Q: How can a binder cover a patch where greasy side chains lie among acidic and small polar ones, spread over helices, strands and loops? That is the problem posed by this site on a polymerase nucleotidyl transferase domain-containing protein.

The target sequence: MDARTQTIISELRKRLERIYDSRLLSVLLYGSRARGDAEAESDIDLLVVLDGRVDPGKEIDRTGDITSRLSLEHNVVVSCLFVSAERYATEQSPMLLNVRREGVAV

The starting minibinder: SREELQALFNLGMKVASLVVANAAILKAEARASGESEGAVKAKIDRIDEIEAEFNAKLAEFKQAYKDGDLERAKDLFRILLQLYALVLSQ

Predicted complex (target, then binder):
Amino acid sequence: MDARTQTIISELRKRLERIYDSRLLSVLLYGSRARGDAEAESDIDLLVVLDGRVDPGKEIDRTGDITSRLSLEHNVVVSCLFVSAERYATEQSPMLLNVRREGVAV
Amino acid sequence: SREELQALFNLGMKVASLVVANAAILKAEARASGESEGAVKAKIDRIDEIEAEFNAKLAEFKQAYKDGDLERAKDLFRILLQLYALVLSQ
């Protein structure tokens, strides 16, 4: 994982820790960067696993400033997808199956 | 600067392409899910609703670019990115 991606993830994780504290269970990198076939301009796709009930709209509102700022500063699309621990453990959607198979804890 | 505005525009267009691609994938997955017809329709309708909002904001974003309004384009980019994340959550 390149230094720019490490910097982005580190800054994002610090912000997520401040917002969510003990609710923050895991942050997983997925997509082309987790598979190792990313190019310099490839997106940074993150799955955020939270304890308890997750309302994606509220979580996106709480984090939109940091994801947009990082995207602008580094000229790369940074996205976070929020799921509950229960949904992450049980849902059989193609996206979550891929994250469970090839996602990298960051 | 003009360089910042151009980079921001390119990034917004990339987000737009991601919305198109992911909305299509999610609608196809809903149709193939085996859920009831009502549940499938509700999910597709929700994705269509988010796409419509995205496209309206994208038009505003393109106008901000044409106007040279970097700060407005930045504000609109944040909204575009949030709507993309909302598509992904469906």

A: The binder meets the site with its first and third helices, whose side chains have to suit both its shape and its polarity. All structures and binding outcomes here are computed predictions, not measurements.

Q: The first round is Leu8→Ile, in the binder's first helix, where the leucine rests against the target's Leu72. Briefly, what does it do to binding?

A: It improves predicted binding, and the edit is carried forward. Ile8 also touches the target's Leu72. Branching closer to the backbone may fit this spot better, but the unchanged partner leaves the gain unexplained.

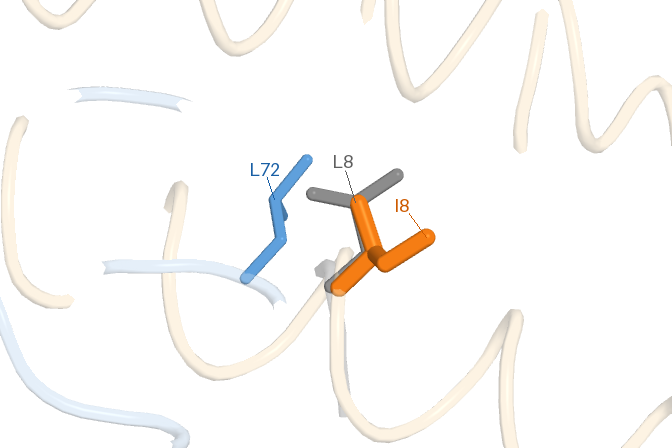
Leu8→Ile beside the target's Leu72, with the old side chain gray, the new one orange and the target blue. These views use one predicted model apiece and draw its polar contacts as dashes; a bond that most other predictions lack is treated as absent in the text.

Q: In the best design so far, Arg78 of the third helix lies along the target's Gly64, Asp65 and Ser68. What is the net effect of Arg78→Lys?

A: A large predicted loss in binding. The variant has no reliable placement on the target, so its contacts can't be read. Lysine keeps the positive charge, which suggests that arginine's reach or its broad, flat tip matters here.

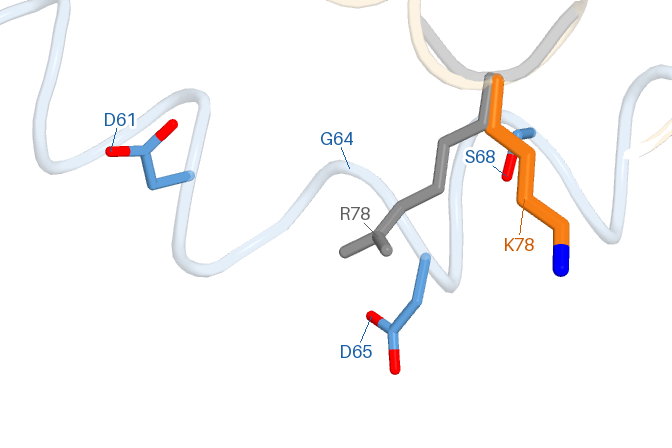
Arg78→Lys, overlaid on the earlier design's pose, near the target's Asp61, Gly64, Asp65 and Ser68.

Q: The binder's Leu11, in the first helix, nestles among the target's Ser71, Leu72, Asn75, Val76 and Val77. Would you expect Leu11→Phe to loosen the hold?

A: Yes, the modelled hold loosens greatly, and no dependable bound arrangement emerges. Phenylalanine is still hydrophobic, but its rigid ring may not fit where the target's helix gives way to a loop.

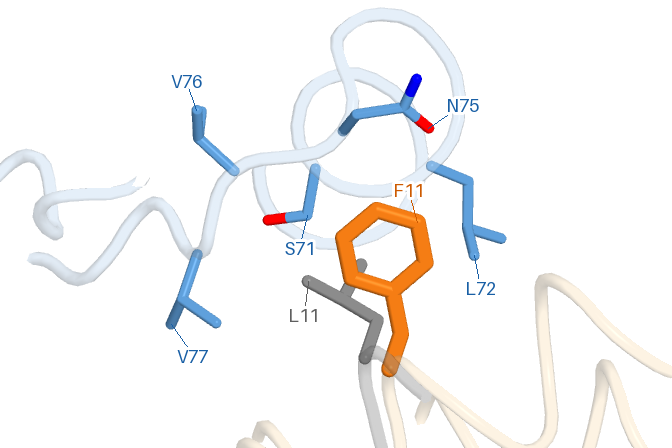
Leu11→Phe among the target's Ser71, Leu72, Asn75, Val76 and Val77.

Q: Leu81, in the binder's third helix, presses against the target's Thr67 and Ser68. Could Leu81→Gln cost some grip?

A: Yes, the predicted grip is far weaker, and the binder's position becomes uncertain. Although those target residues are polar, leucine probably covers their carbon atoms. An amide there may give up water without finding a hydrogen-bond partner.

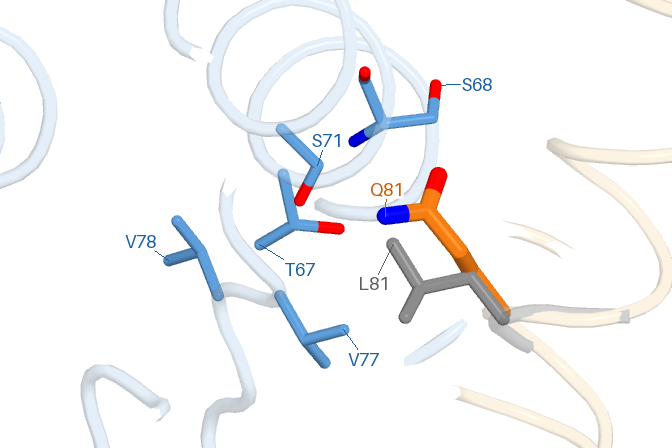
Leu81→Gln, overlaid on the earlier design's pose, near the target's Thr67, Ser68, Ser71, Val77 and Val78.

Q: A turn further along, the binder's Ala85 touches the target's Ile60. What does Ala85→Gln do to binding?

A: It greatly improves predicted binding, and joins Ile8 in the best design so far. Gln85 keeps the contact with Ile60, reaches the target's Ser79 and hydrogen-bonds to the backbone of its Cys80. The longer side chain probably bridges a gap to this strand and satisfies a backbone group that alanine cannot.

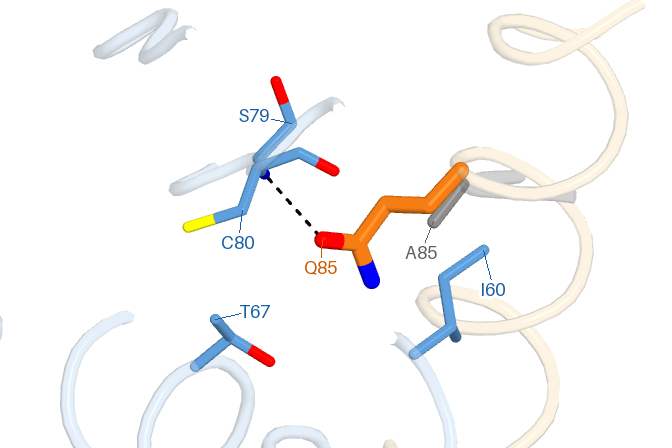
Ala85→Gln with the target's Ile60, Thr67, Ser79 and Cys80.

Q: Back in the first helix, Ile8 leans on the target's Leu72. What is the net effect of Ile8→Tyr?

A: Essentially none on computed binding, so Ile8 stays. Tyrosine meets the same target leucine, and its ring and hydroxyl gain no new partner. There seems to be room for the extra bulk, but little use for it.

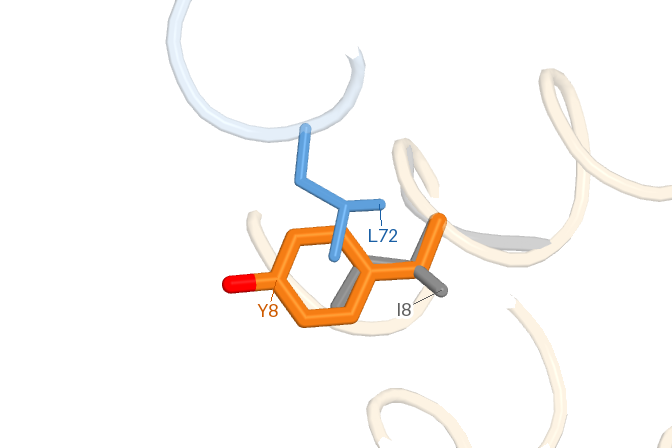
Ile8→Tyr next to the target's Leu72.

Q: Phe77, in the binder's third helix, covers the target's Ser68, Ser71 and Leu72. Would you expect Phe77→His to loosen the hold?

A: Yes, the predicted hold loosens sharply. His77 hydrogen-bonds to the target's Ser68 and still touches Leu72, but leaves Ser71. The binder's Leu11 also loses touch with the target's Ser71 and Val77. The new bond apparently can't replace a larger, greasier ring that supports the packing nearby.

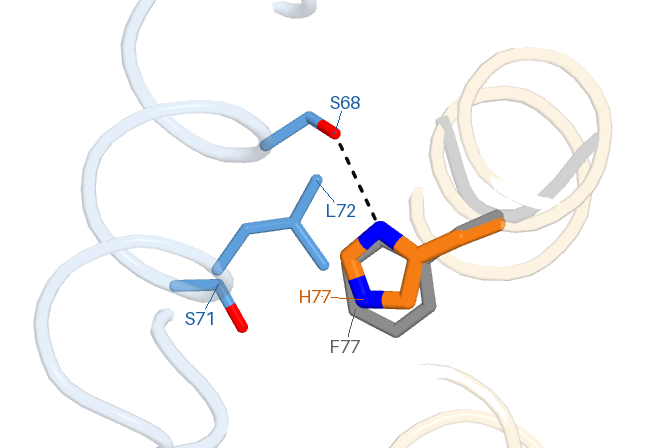
Phe77→His against the target's Ser68, Ser71 and Leu72.

Q: The binder's Gln85 contacts the target's Ile60 and Ser79 and bonds to the Cys80 backbone. Could Gln85→Ile cost some grip?

A: Yes, much of the modelled grip goes. Isoleucine still meets Ile60 and Ser79, but its hydrocarbon side chain can't hydrogen-bond to Cys80, which is the likely cause.

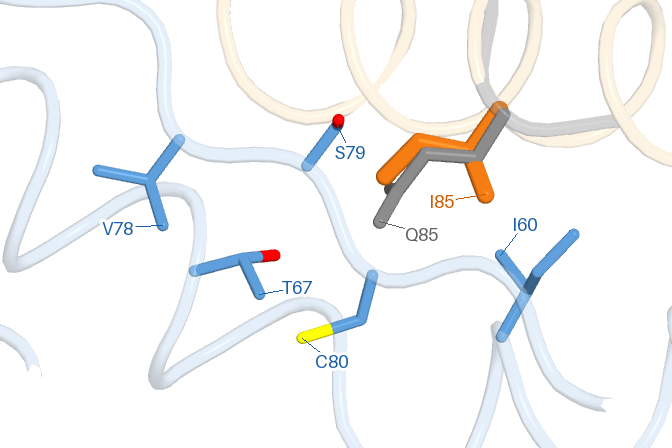
Gln85→Ile with the target's Ile60, Thr67, Val78, Ser79 and Cys80.

Q: Gln82, in the binder's third helix, sits against the target's Ile60 and Gly64. Briefly, Gln82→Asn and binding?

A: Predicted binding is about the same, and Gln82 is kept. The shorter amide stays on Ile60 but no longer reaches Gly64, so that contact seems to contribute little.

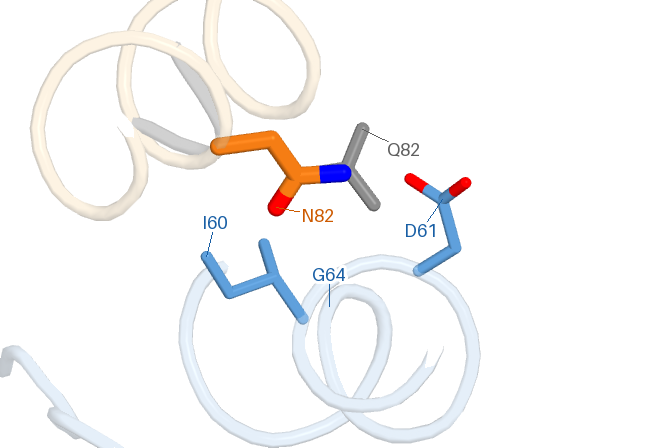
Gln82→Asn near the target's Ile60, Asp61 and Gly64.

Q: This round is Gln85→Val, replacing the binder's glutamine that spans the target's Ile60, Ser79 and Cys80 backbone. What is the net effect?

A: A large net loss in computed binding. Like isoleucine, valine touches Ile60 and Ser79 without the backbone bond. Both also branch near their own backbone, which suits a helix poorly and may add to the cost.

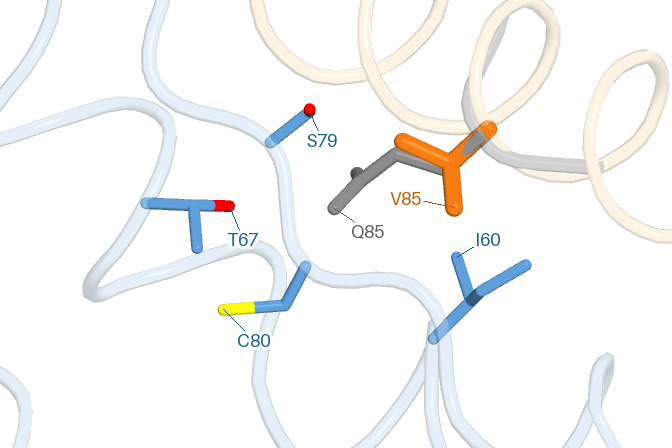
Gln85→Val with the target's Ile60, Thr67, Ser79 and Cys80.

Q: Next door, the binder's Leu86 also rests on the target's Ile60. Would you expect Leu86→Glu to loosen the hold?

A: Yes, it is predicted to loosen a great deal. Glu86 only grazes Ile60, while the binder's Gln82 gains a hydrogen bond to the target's Asp61. That is apparently too little to offset trading hydrophobic cover for a negative charge beside an already acidic helix.

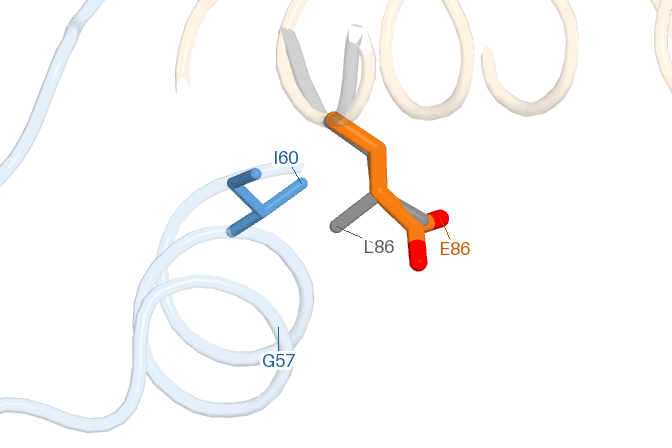
Leu86→Glu beside the target's Gly57 and Ile60.

Q: Gln85→Met puts a flexible, unbranched side chain where the binder's glutamine meets the target's Ile60, Ser79 and Cys80. Could that cost some grip?

A: Yes, the expected grip is far looser. Methionine touches those same residues, Cys80 included, but lacks the hydrogen bond. Since it has the reach and suits a helix, the missing bond is the simplest explanation it shares with isoleucine and valine.

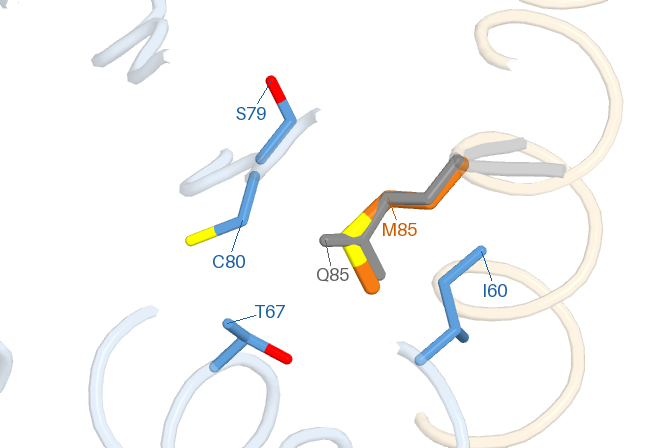
Gln85→Met with the target's Ile60, Thr67, Ser79 and Cys80.

Q: Glu29, late in the binder's first helix, lies against the target's Pro94. What does Glu29→Asp do to binding?

A: It has no clear effect on predicted binding, so Glu29 remains. Aspartate keeps the charge but is shorter and hardly reaches Pro94, suggesting that this contact bears little load.

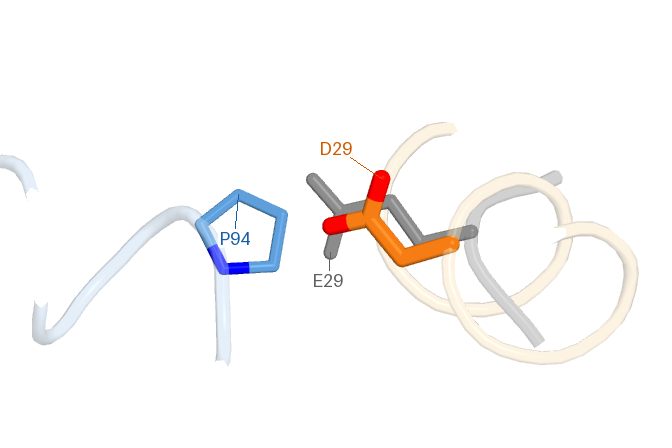
Glu29→Asp near the target's Pro94.

Q: The binder's Leu11 is tucked against the target's Ser71, Leu72 and the loop from Asn75 to Val77. What is the net effect of Leu11→Glu?

A: A heavy predicted loss in binding, with no trustworthy pose to inspect. Burying a charge among leucine and valine side chains is probably costly. Taken with phenylalanine, this suggests the spot needs both a nonpolar side chain and a close fit.

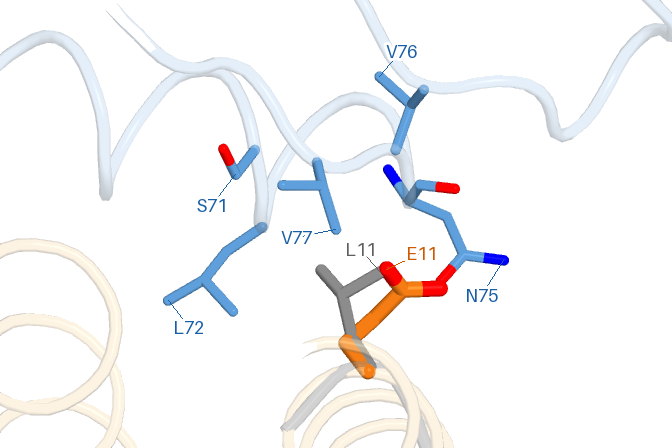
Leu11→Glu, overlaid on the earlier design's pose, among the target's Ser71, Leu72, Asn75, Val76 and Val77.

Q: Leu18, in the binder's first helix, touches the target's Asp43 and Val77. Would you expect Leu18→Arg to loosen the hold?

A: No, the modelled hold is about unchanged, and Leu18 stays. Arg18 forms a salt bridge with Asp43 but leaves Val77, and the binder's Lys14 loses its own bridge to Asp43. The edit seems to swap one charge partner for another.

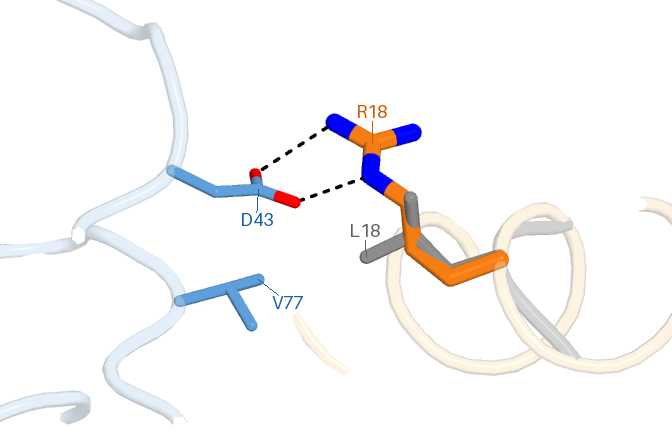
Leu18→Arg with the target's Asp43 and Val77.

Q: Arg78→Glu reverses the charge where the binder runs past the target's Gly64, Asp65 and Ser68. Could it cost some grip?

A: Yes, the predicted grip loosens. Glu78 contacts Gly64 and Ser68 and hydrogen-bonds to the Asp65 backbone, while the binder's Phe77 comes away from Ser68. Disturbed packing may contribute. Charge alone can't be the explanation, since the loss with lysine is larger, and the contacts don't account for that difference.

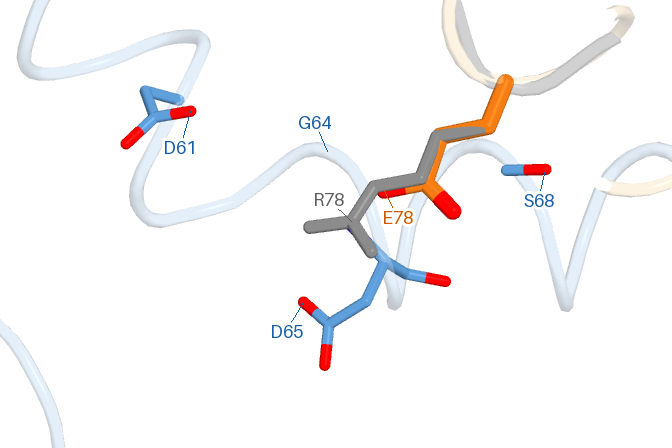
Arg78→Glu near the target's Asp61, Gly64, Asp65 and Ser68.

Q: The binder's Gln82 lies by the target's Ile60 and Gly64. Briefly, Gln82→His and binding?

A: Computed binding hardly changes, so glutamine is retained. His82 keeps Ile60 and touches the target's Asp61 in place of Gly64. As with asparagine, the position appears to accept a different polar side chain.

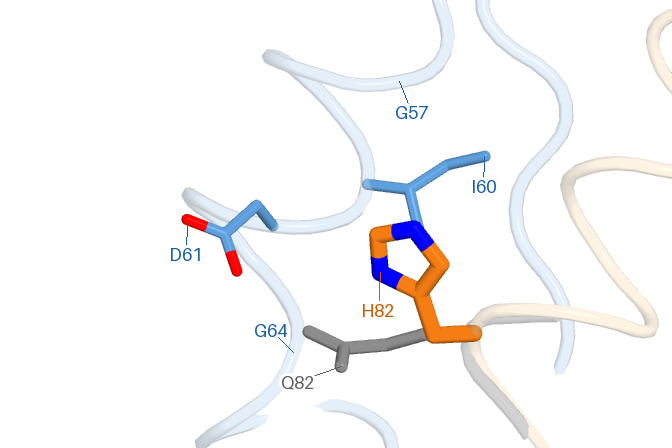
Gln82→His near the target's Gly57, Ile60, Asp61 and Gly64.

Q: Which design comes out best overall?

A: The Leu8→Ile/Ala85→Gln variant, which is predicted to bind far better than the start and has a confidently modelled interface.

Its sequence: SREELQAIFNLGMKVASLVVANAAILKAEARASGESEGAVKAKIDRIDEIEAEFNAKLAEFKQAYKDGDLERAKDLFRILLQLYQLVLSQ

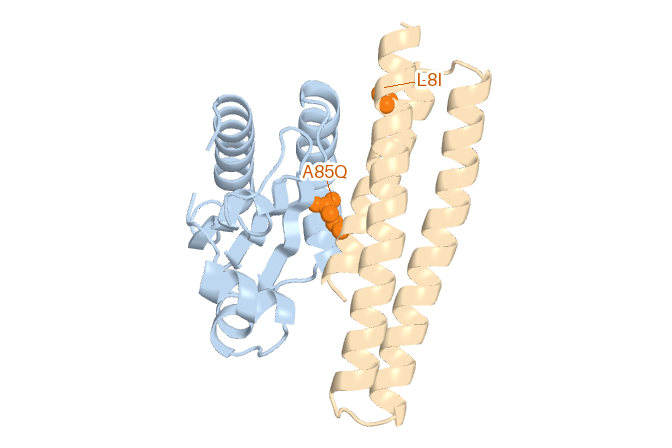
The whole final complex, with the target pale blue, the binder pale orange and the Leu8→Ile/Ala85→Gln side chains as orange spheres.

Q: So what does this target want from a binder?

A: The predictions favor well-fitted hydrophobic packing together with a hydrogen bond to the target's strand. On the binder, that means Leu11 against the target's helix and loop from Ser71 to Val77, Phe77 and Leu81 along the helix around the target's Ser68, and Leu86 over its Ile60. At binder position 85 they favor glutamine, whose amide reaches the target's Cys80 backbone, and at 78 they favor arginine over lysine or glutamate. At binder position 8, isoleucine beats leucine, and tyrosine does about as well as isoleucine. Binder positions 18, 29 and 82 tolerate the replacements tried, without gaining from them.

The predictions argue against polar or charged replacements at binder positions 11, 77, 81 and 86, a bulky ring at 11, and nonpolar side chains at 85. They also favor judging a new hydrogen bond or salt bridge by what it displaces: here one comes with better predicted binding only when the existing packing is preserved.